Q: The target is a peptide hydrolase from Dothideomycetes, possibly just one domain of it: MGGSSTNVDGVGALNYQRALDIARNTEGDLDPNVRDYLERVLAEIWSRVQQHPDSYVLSKDEFAVFNFYVRRFEGHPESEAAIARYWQSAQEPSRT

The starting binder is a nanobody, numbered sequentially along its chain: EVQLVESGGGLVQAGGSLRLSCVASGITIEKRVLAWYRQPPGNERDWVATIVLKITIYADSVKGRFTVSRDNAKNTLYLQMNSLEPEDTATYYCWDFWKEIWGQGTLVTVSS

Predicted complex (target, then binder):
């Protein structure tokens, strides 16, 4: 049953939307499994931003994860540009 | 419970100025992603401006005329609107990205 099973470390049951839903509805400290999942997702998002620092447009879900950790990126030029692109692109319902 | 309450709307002549307020309760606005939207009569809700930390972002139609800011001590988001035009006539809403909560809105009417 080695490490290839579907429940290797307890985080395999989470997905992007489920983790965000839990975080949005949590009034205090996040469950460590949710926090660890979101930290991994954040690292992936940040990598994508850094690969295309002038053009990458965060999705709504990516922005939500990024914003949950926004203090971590305060003052980073690439982070500020990504935030601006999100709002000025396709994320607002009335900007078509 | 989380509430956003807009105020400061009214009738103003074209070229005039108005400051809208959005008082929050149940959340602390510092470090939040907060936005202003507006809904012109008979139309869909349009994005106006967003504040994230110290970053302010504006729709092209209001750039240079509108300024968003916040007062953390009063837990209040502001929209300063200058050089108002008749097309700025709308109900203005504040919005919290994280909770996806809208205020009830405040009506701004700009007469020619």
């Amino acid at each position: 049953m080695g490490g290839s099973s579907t429940n290797v470390d307890g985080v395999g049951a989470l997905n992007y939307q489920r983790a965000l839903d839990i975080a949005r509805n949590t009034e205090g400290d996040l469950d460590p499994n949710v926090r660890d999942y979101l930290e991994r997702v954040l690292a992936e998002i940040w990598s994508r931003v850094q690969q295309h620092p002038d053009s990458y447009v965060l999705s709504k879900d990516e922005f939500a994860v990024f914003n949950f950790y926004v203090r971590r990126f305060e003052g980073h030029p690439e982070s500020e540009a990504a935030i601006a692109r999100y709002w000025q692109s396709a994320q607002e319902p009335s900007r078509t | 419970e989380v509430q956003l309450v807009e105020s400061g709307g009214g009738l103003v002549q074209a070229g005039g100025s108005l400051r809208l307020s959005c008082v929050a309760s149940g959340i602390t606005i510092e470090k939040r992603v907060l936005a202003w939207y507006r809904q012109p009569p008979g139309n869909e809700r349009d994005w106006v401006a967003t504040i994230v930390l110290k970053i302010t972002i504006y729709a092209d139609s209001v750039k240079g005329r509108f300024t968003v800011s916040r007062d953390n001590a009063k837990n209040t988001l502001y929209l300063q609107m200058n050089s108002l035009e008749p097309e700025d006539t709308a109900t203005y809403y504040c919005w919290d990205f994280w909770k996806e909560i809208w205020g009830q809105g405040t009506l701004v009417t700009v007469s020619s």

A: All structures and binding outcomes here are computed predictions, not laboratory measurements.

Q: The first step changes the binder's CDR2, Ile55 to Asp and Ile57 to Thr. Ile55 rests on the target's Glu80, and Ile57 on its Ile83, Ala84, Trp87 and Gln88. What is expected relative to the starting template?

A: Binding is likely much impaired, so the template stays. The variant has no reliable pose. Asp55 may repel Glu80, while Thr57 brings a polar group to a largely hydrophobic patch.

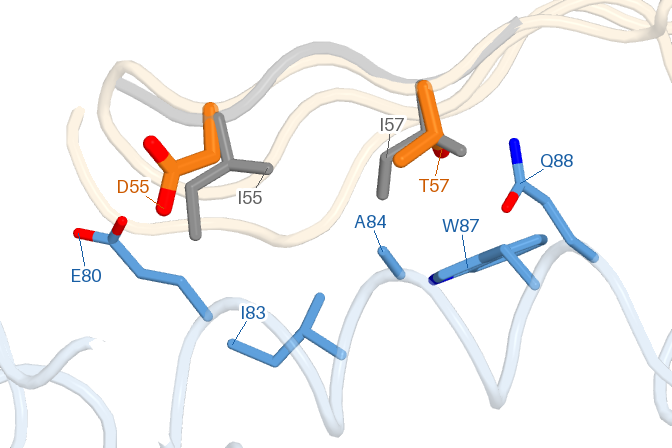
Ile55 to Asp and Ile57 to Thr on the template's pose, with old side chains gray, new ones orange, and target Glu80, Ile83 and Trp87 blue. Only one of the repeated predictions is pictured each time, with dashes for its possible hydrogen bonds; the text follows the consensus of the predictions, so the two can differ.

Q: Could Ala59 to Trp with Glu100 to Trp give a tighter hold? Ala59 has no steady partner, and Glu100, in CDR3, forms a salt bridge with the target's Lys60.

A: No, the predicted hold is far looser, with no dependable placement. Tryptophan cannot replace the charge pairing, and the added bulk at either site may also interfere.

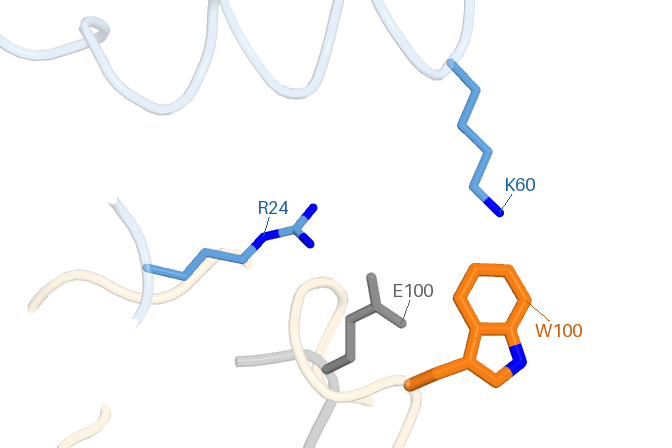
Glu100 to Trp near target Arg24 and Lys60.

Q: Does binding rise after Ala59 to Thr and Trp95 to Gln? Of the two, only Trp95 in CDR3 has a steady contact, the target's Trp87.

A: No, predicted binding falls, and the pose is uncertain. Losing the contact between two large aromatic rings is a plausible cause, though Thr59 may contribute.

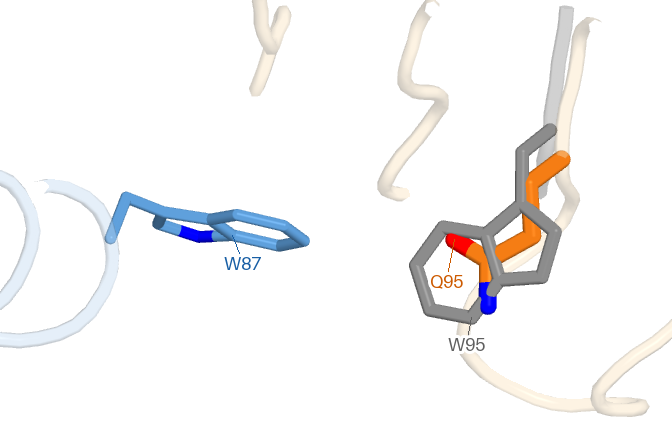
Trp95 to Gln beside target Trp87.

Q: In CDR2, Thr50 touches the target's Trp87 and Ile55 its Glu80. Is Thr50 to Asn with Ile55 to Leu worth pursuing?

A: No, it is predicted to bind worse, without a clear pose. Leucine keeps the hydrophobic character, so suspicion falls on asparagine, which trades threonine's branched shape for a polar amide.

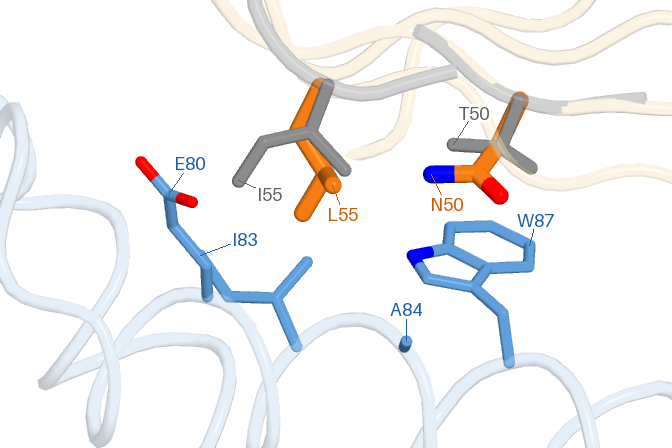
Thr50 to Asn and Ile55 to Leu on the template's pose, near target Glu80 and Trp87.

Q: Ile57 covers the target's Ile83, Ala84, Trp87 and Gln88, while Trp98 in CDR3 lies against its Arg24. Which binds more strongly, the template or Ile57 to Asp with Trp98 to Phe?

A: The template, by a wide predicted margin. The variant's position is unresolved. Burying a charge at 57 is probably costly, and phenylalanine offers Arg24 a smaller ring.

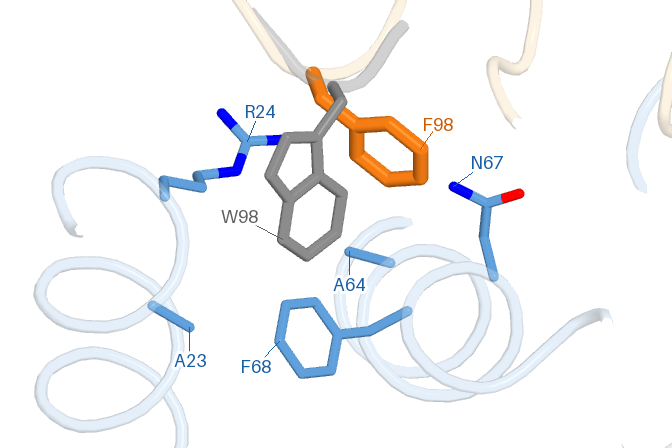
Trp98 to Phe on the template's pose, near target Arg24, Ala64 and Phe68.

Q: What is expected of Val52 to Leu with Phe97 to Val? Val52 in CDR2 meets the target's Val70 and Ile83. Phe97 in CDR3 sits among its Lys60, Phe63, Ala64, Tyr86 and Trp87.

A: Binding is likely far weaker, and no trustworthy complex emerges. Valine probably leaves much of that aromatic pocket empty, although Leu52 could also crowd its neighbors.

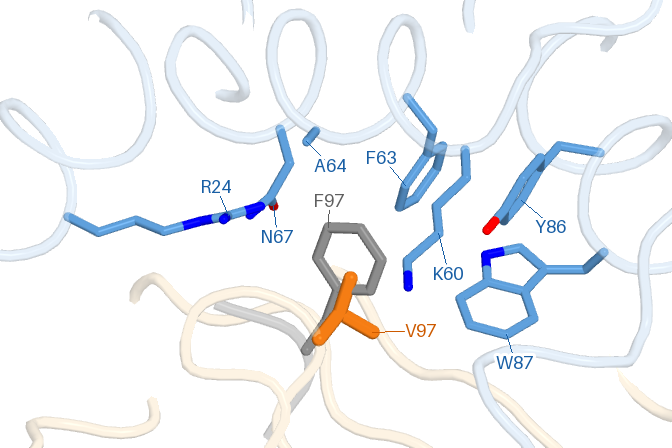
Phe97 to Val among target Phe63, Tyr86 and Trp87.

Q: Could Lys54 to Arg with Phe97 to Ile tighten the hold? Lys54 in CDR2 only grazes the target's Glu74, and Phe97 occupies the pocket by Phe63 and Trp87.

A: No, the modelled hold is much looser and the placement doubtful. The substitution at 54 preserves a peripheral charge, so the missing ring at 97 is the likelier cause.

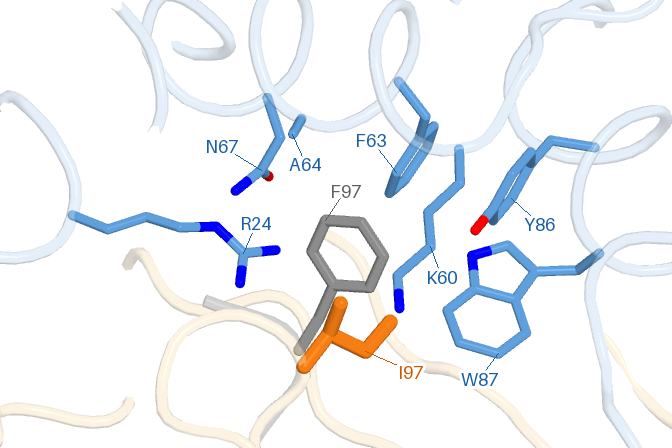
Phe97 to Ile on the template's pose, among target Phe63, Tyr86 and Trp87.

Q: Does binding rise with Thr50 to Ser and Glu100 to Leu? The old residues contact the target's Trp87 and Lys60, respectively.

A: No, it falls sharply in the prediction, leaving no credible pose. Serine lacks a methyl group that may support Trp87, and leucine cannot form a salt bridge.

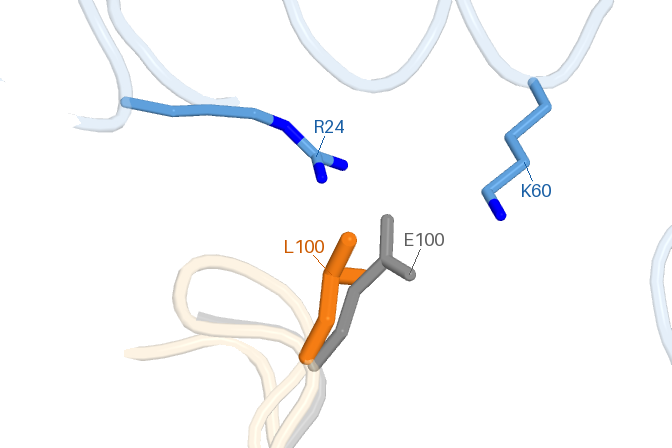
Glu100 to Leu on the template's pose, near target Arg24 and Lys60.

Q: Is Ile55 to Val with Glu100 to Asn worth pursuing? Ile55 leans on the target's Glu80, and Glu100 pairs with its Lys60.

A: No, it is expected to bind far worse, and it is not reliably placed. Asparagine is polar but neutral and shorter, which may suit Lys60 poorly. Valine also gives up some reach.

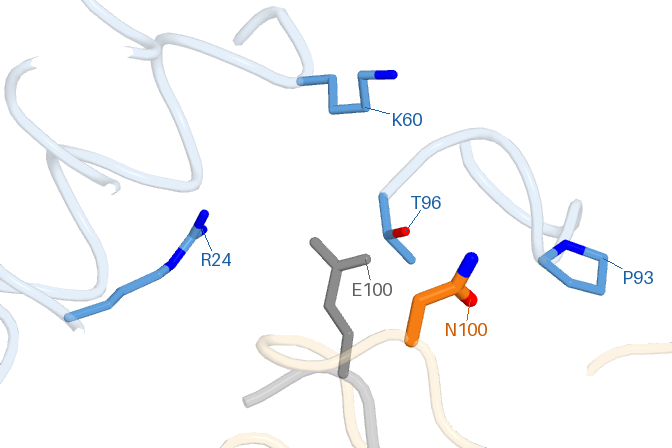
Glu100 to Asn near target Arg24 and Lys60.

Q: In CDR2, Leu53 lies on the target's Val70 and Glu74, and Ile55 on its Glu80. How does Leu53 to Arg with Ile55 to Arg rank against the template?

A: The template is predicted to bind far more strongly. No convincing pose supports new salt bridges. Despite the nearby glutamates, this surface may favor hydrophobic packing, and the target's Arg71 could repel Arg53.

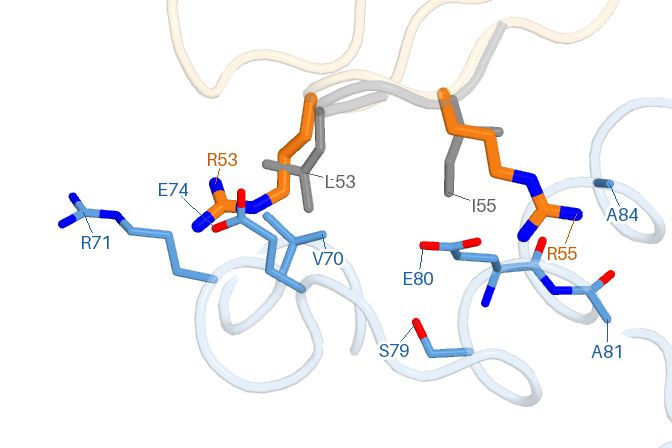
Leu53 to Arg and Ile55 to Arg on the template's pose, near target Arg71, Glu74 and Glu80.

Q: What is expected when Leu53, on the target's Val70 and Glu74, becomes Met, and Glu100, paired with its Lys60, becomes Gln?

A: Binding is likely severely impaired, with the geometry uncertain. Glutamine keeps glutamate's size but loses its charge, suggesting that charge matters. The more flexible methionine may share responsibility.

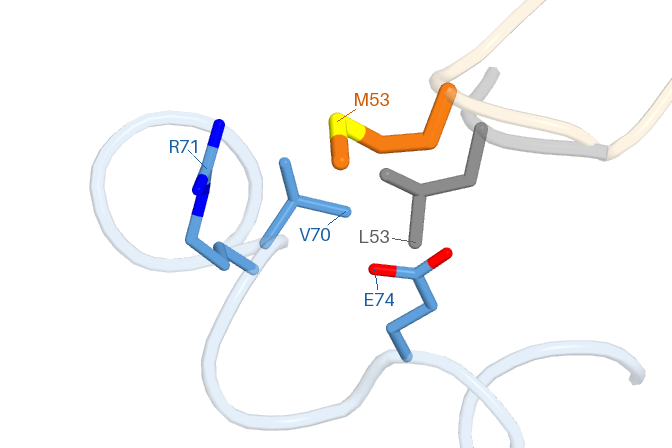
Leu53 to Met beside target Val70, Arg71 and Glu74.

Q: Could Thr50 to Lys with Ile57 to Val give a tighter hold? Both old residues touch the target's Trp87, and Ile57 also meets Ile83, Ala84 and Gln88.

A: No, the computed hold is far looser, with no settled pose. A long, charged lysine against Trp87 seems more disruptive than trimming one carbon at 57.

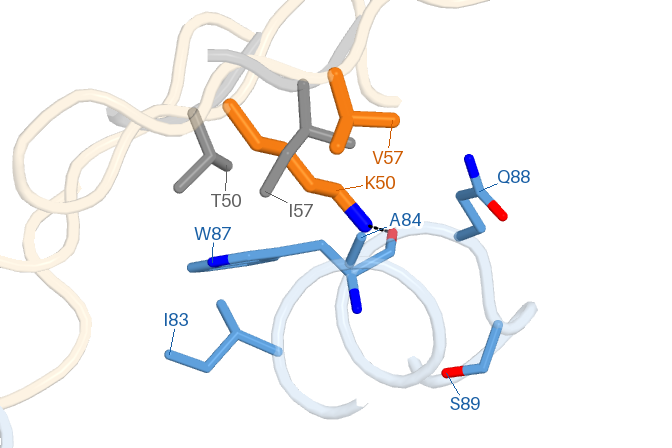
Thr50 to Lys and Ile57 to Val near target Ala84, Trp87 and Gln88.

Q: Does binding rise after Ile55 to Leu and Ile57 to Val? Ile55 contacts the target's Glu80, and Ile57 its Ile83, Ala84, Trp87 and Gln88.

A: Yes, predicted binding rises, and this becomes the template. Leu55 keeps Glu80 and gains Ile83, while Val57 retains just Ala84 and Gln88. Together they may fit the helix more comfortably. Each appeared earlier alongside a substitution at 50, which points to Asn50 and Lys50 as the trouble in those steps.

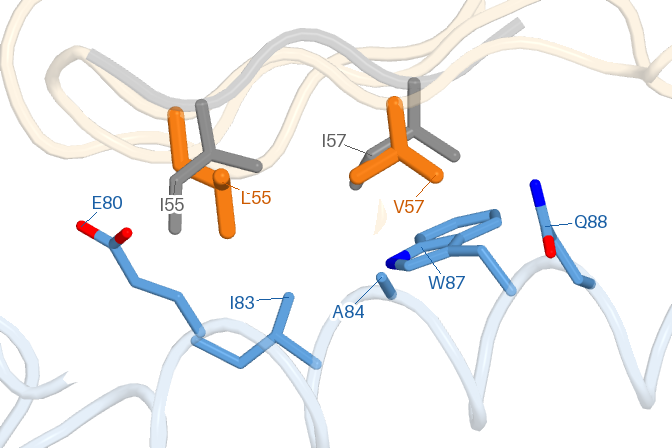
Ile55 to Leu and Ile57 to Val along target Glu80, Ile83, Ala84 and Gln88.

Q: On this template, is Val33 to Trp with Thr50 to Ile worth pursuing? Val33 in CDR1 touches the target's Phe63, Asn67 and Trp87, and Thr50 also meets Trp87.

A: No, it is predicted to bind much worse and lacks a reliable pose. Both substitutions add bulk around Trp87, where there is probably little room.

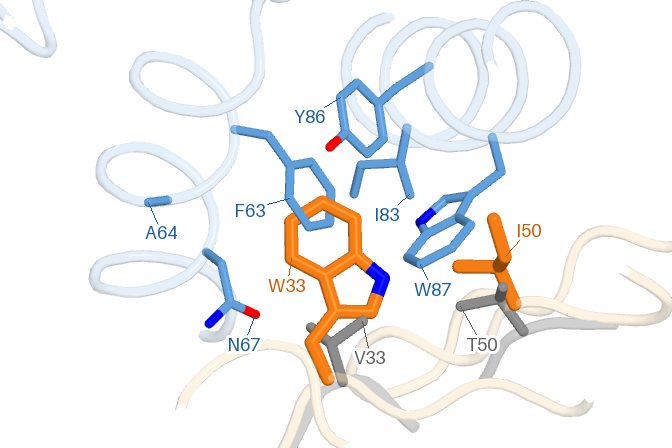
Val33 to Trp and Thr50 to Ile on the template's pose, near target Phe63, Asn67 and Trp87.

Q: Thr28 in CDR1 has no steady partner, while Leu53 now spans the target's Val70, Arg71 and Glu74. Which is stronger, the template or Thr28 to Ile with Leu53 to Gly?

A: The template appears stronger in the prediction. Ile28 gains no lasting contact, and Gly53 merely brushes Glu74. The binder's Lys31 also leaves Arg71, losing both packing and a like-charge approach. Removing leucine's side chain probably explains the decline.

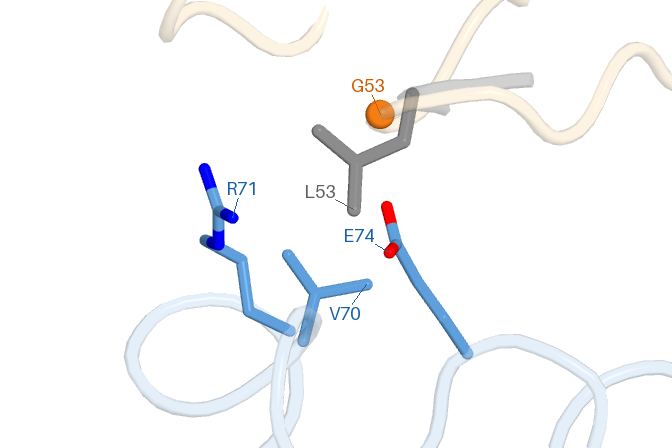
Leu53 to Gly beside target Val70, Arg71 and Glu74.

Q: What is expected of Leu53 to Gly with Glu100 to Asp? These alter the contacts with the target's Val70, Arg71 and Glu74 and the salt bridge to Lys60.

A: Binding is likely greatly impaired, and the pose becomes unreliable. The loss exceeds that of the previous step, which also has Gly53, suggesting that aspartate has the charge but not the reach for Lys60.

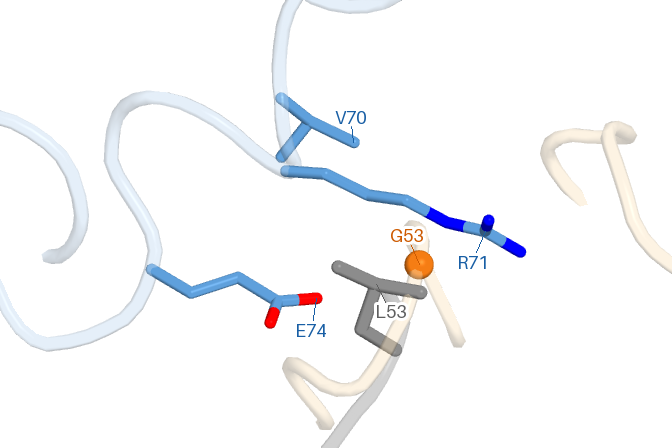
Leu53 to Gly near target Val70, Arg71 and Glu74.

Q: Could Leu55 to Ala with Phe97 to Ile tighten the hold? Leu55 covers the target's Glu80 and Ile83, and Phe97 its Lys60, Phe63, Ala64 and Trp87.

A: No, the predicted hold is far looser, with no dependable arrangement. Both sites lose hydrophobic surface, and another loss with an aliphatic residue at 97 suggests that the pocket prefers a ring.

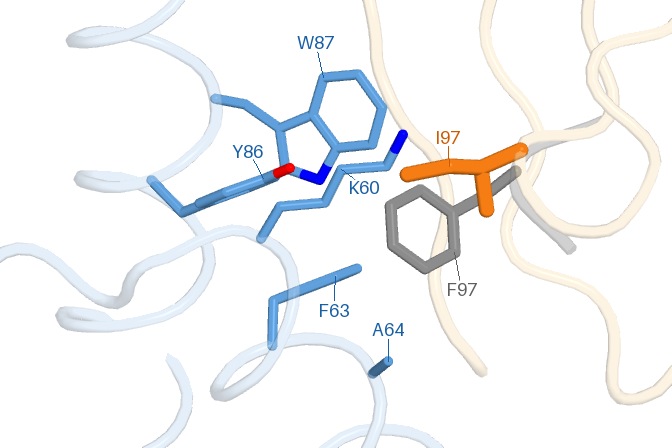
Phe97 to Ile on the template's pose, among target Lys60, Phe63 and Trp87.

Q: Does binding rise with Leu53 to Gly and Val57 to Ile? Leu53 rests on the target's Val70, Arg71 and Glu74, and Val57 on its Ala84 and Gln88.

A: No, computed binding falls. Ile57 touches Ile83, Ala84 and Trp87, but Gly53 hardly reaches Glu74. The larger residue at 57 apparently cannot make up for the packing lost at 53.

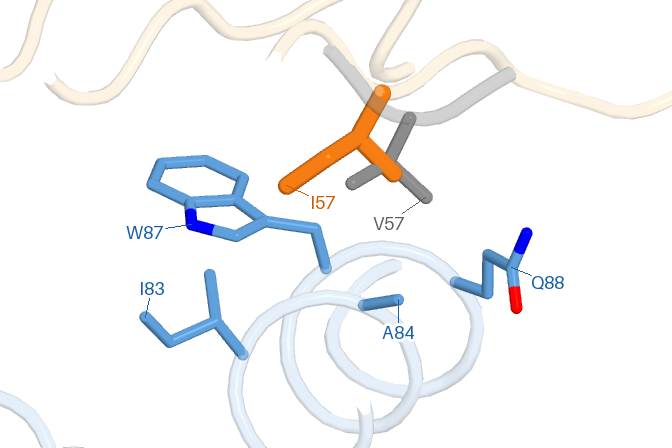
Val57 to Ile beside target Ile83, Ala84, Trp87 and Gln88.

Q: Is Arg32 to Tyr with Val33 to Ala worth pursuing? In CDR1, Arg32 has no steady partner, and Val33 touches the target's Phe63, Asn67 and Trp87.

A: Yes, it is predicted to bind better and becomes the template. Tyr32 settles against Asn67 and Phe68. Ala33 keeps Phe63, and its backbone hydrogen-bonds to Asn67. The like-charge approach between the binder's Lys31 and the target's Arg71 also disappears. A smaller residue may let the loop move in while the ring adds packing, but neither substitution can be credited alone.

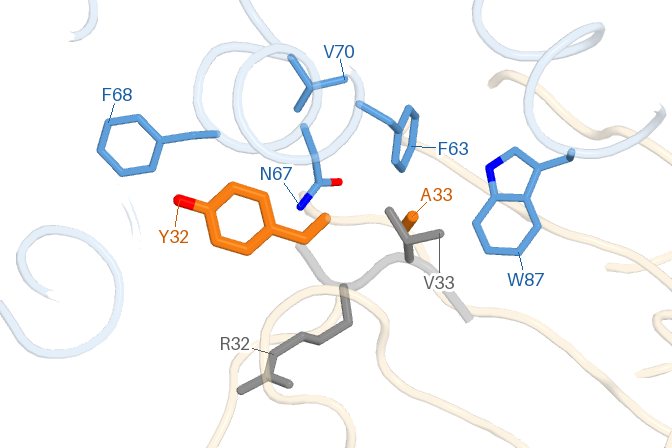
Arg32 to Tyr and Val33 to Ala near target Phe63, Asn67 and Phe68.

Q: Which design is best overall?

A: The one carrying Arg32 to Tyr, Val33 to Ala, Ile55 to Leu and Ile57 to Val. It is predicted to bind far better than the start, with a confidently modelled interface: EVQLVESGGGLVQAGGSLRLSCVASGITIEKYALAWYRQPPGNERDWVATIVLKLTVYADSVKGRFTVSRDNAKNTLYLQMNSLEPEDTATYYCWDFWKEIWGQGTLVTVSS

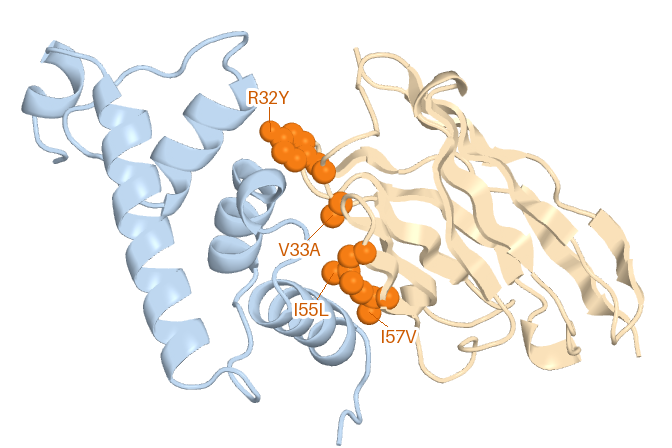
The final complex, with the target pale blue, the binder pale orange, and side chains that differ from the start as orange spheres.

Q: What does this target want from a binder?

A: The predictions favor close packing on its helices, though paired substitutions leave individual contributions uncertain. The target's Trp87 is central, surrounded by the binder's Ala35, Trp47, Thr50, Trp95 and Phe97. Aromatic rings are favored at 95 and 97, and threonine at 50. Trp98 adds packing from the target's Leu20, Ala23 and Arg24 across to Ala64 and Phe68.

In CDR2, the favored residues are moderate-sized and hydrophobic: Val52 and Leu53 over the target's Val70, Leu55 on Ile83, and Val57 on Ala84. CDR1 does best with an aromatic at 32 beside a small residue at 33. Glutamates at 100 and 30 form salt bridges with the target's Lys60 and Arg71, though position 30 is never varied.

The predictions argue against charges at 50, 53, 55 or 57, extra bulk around Trp87, glycine at 53, an aliphatic residue at 97, and shortening or neutralizing Glu100.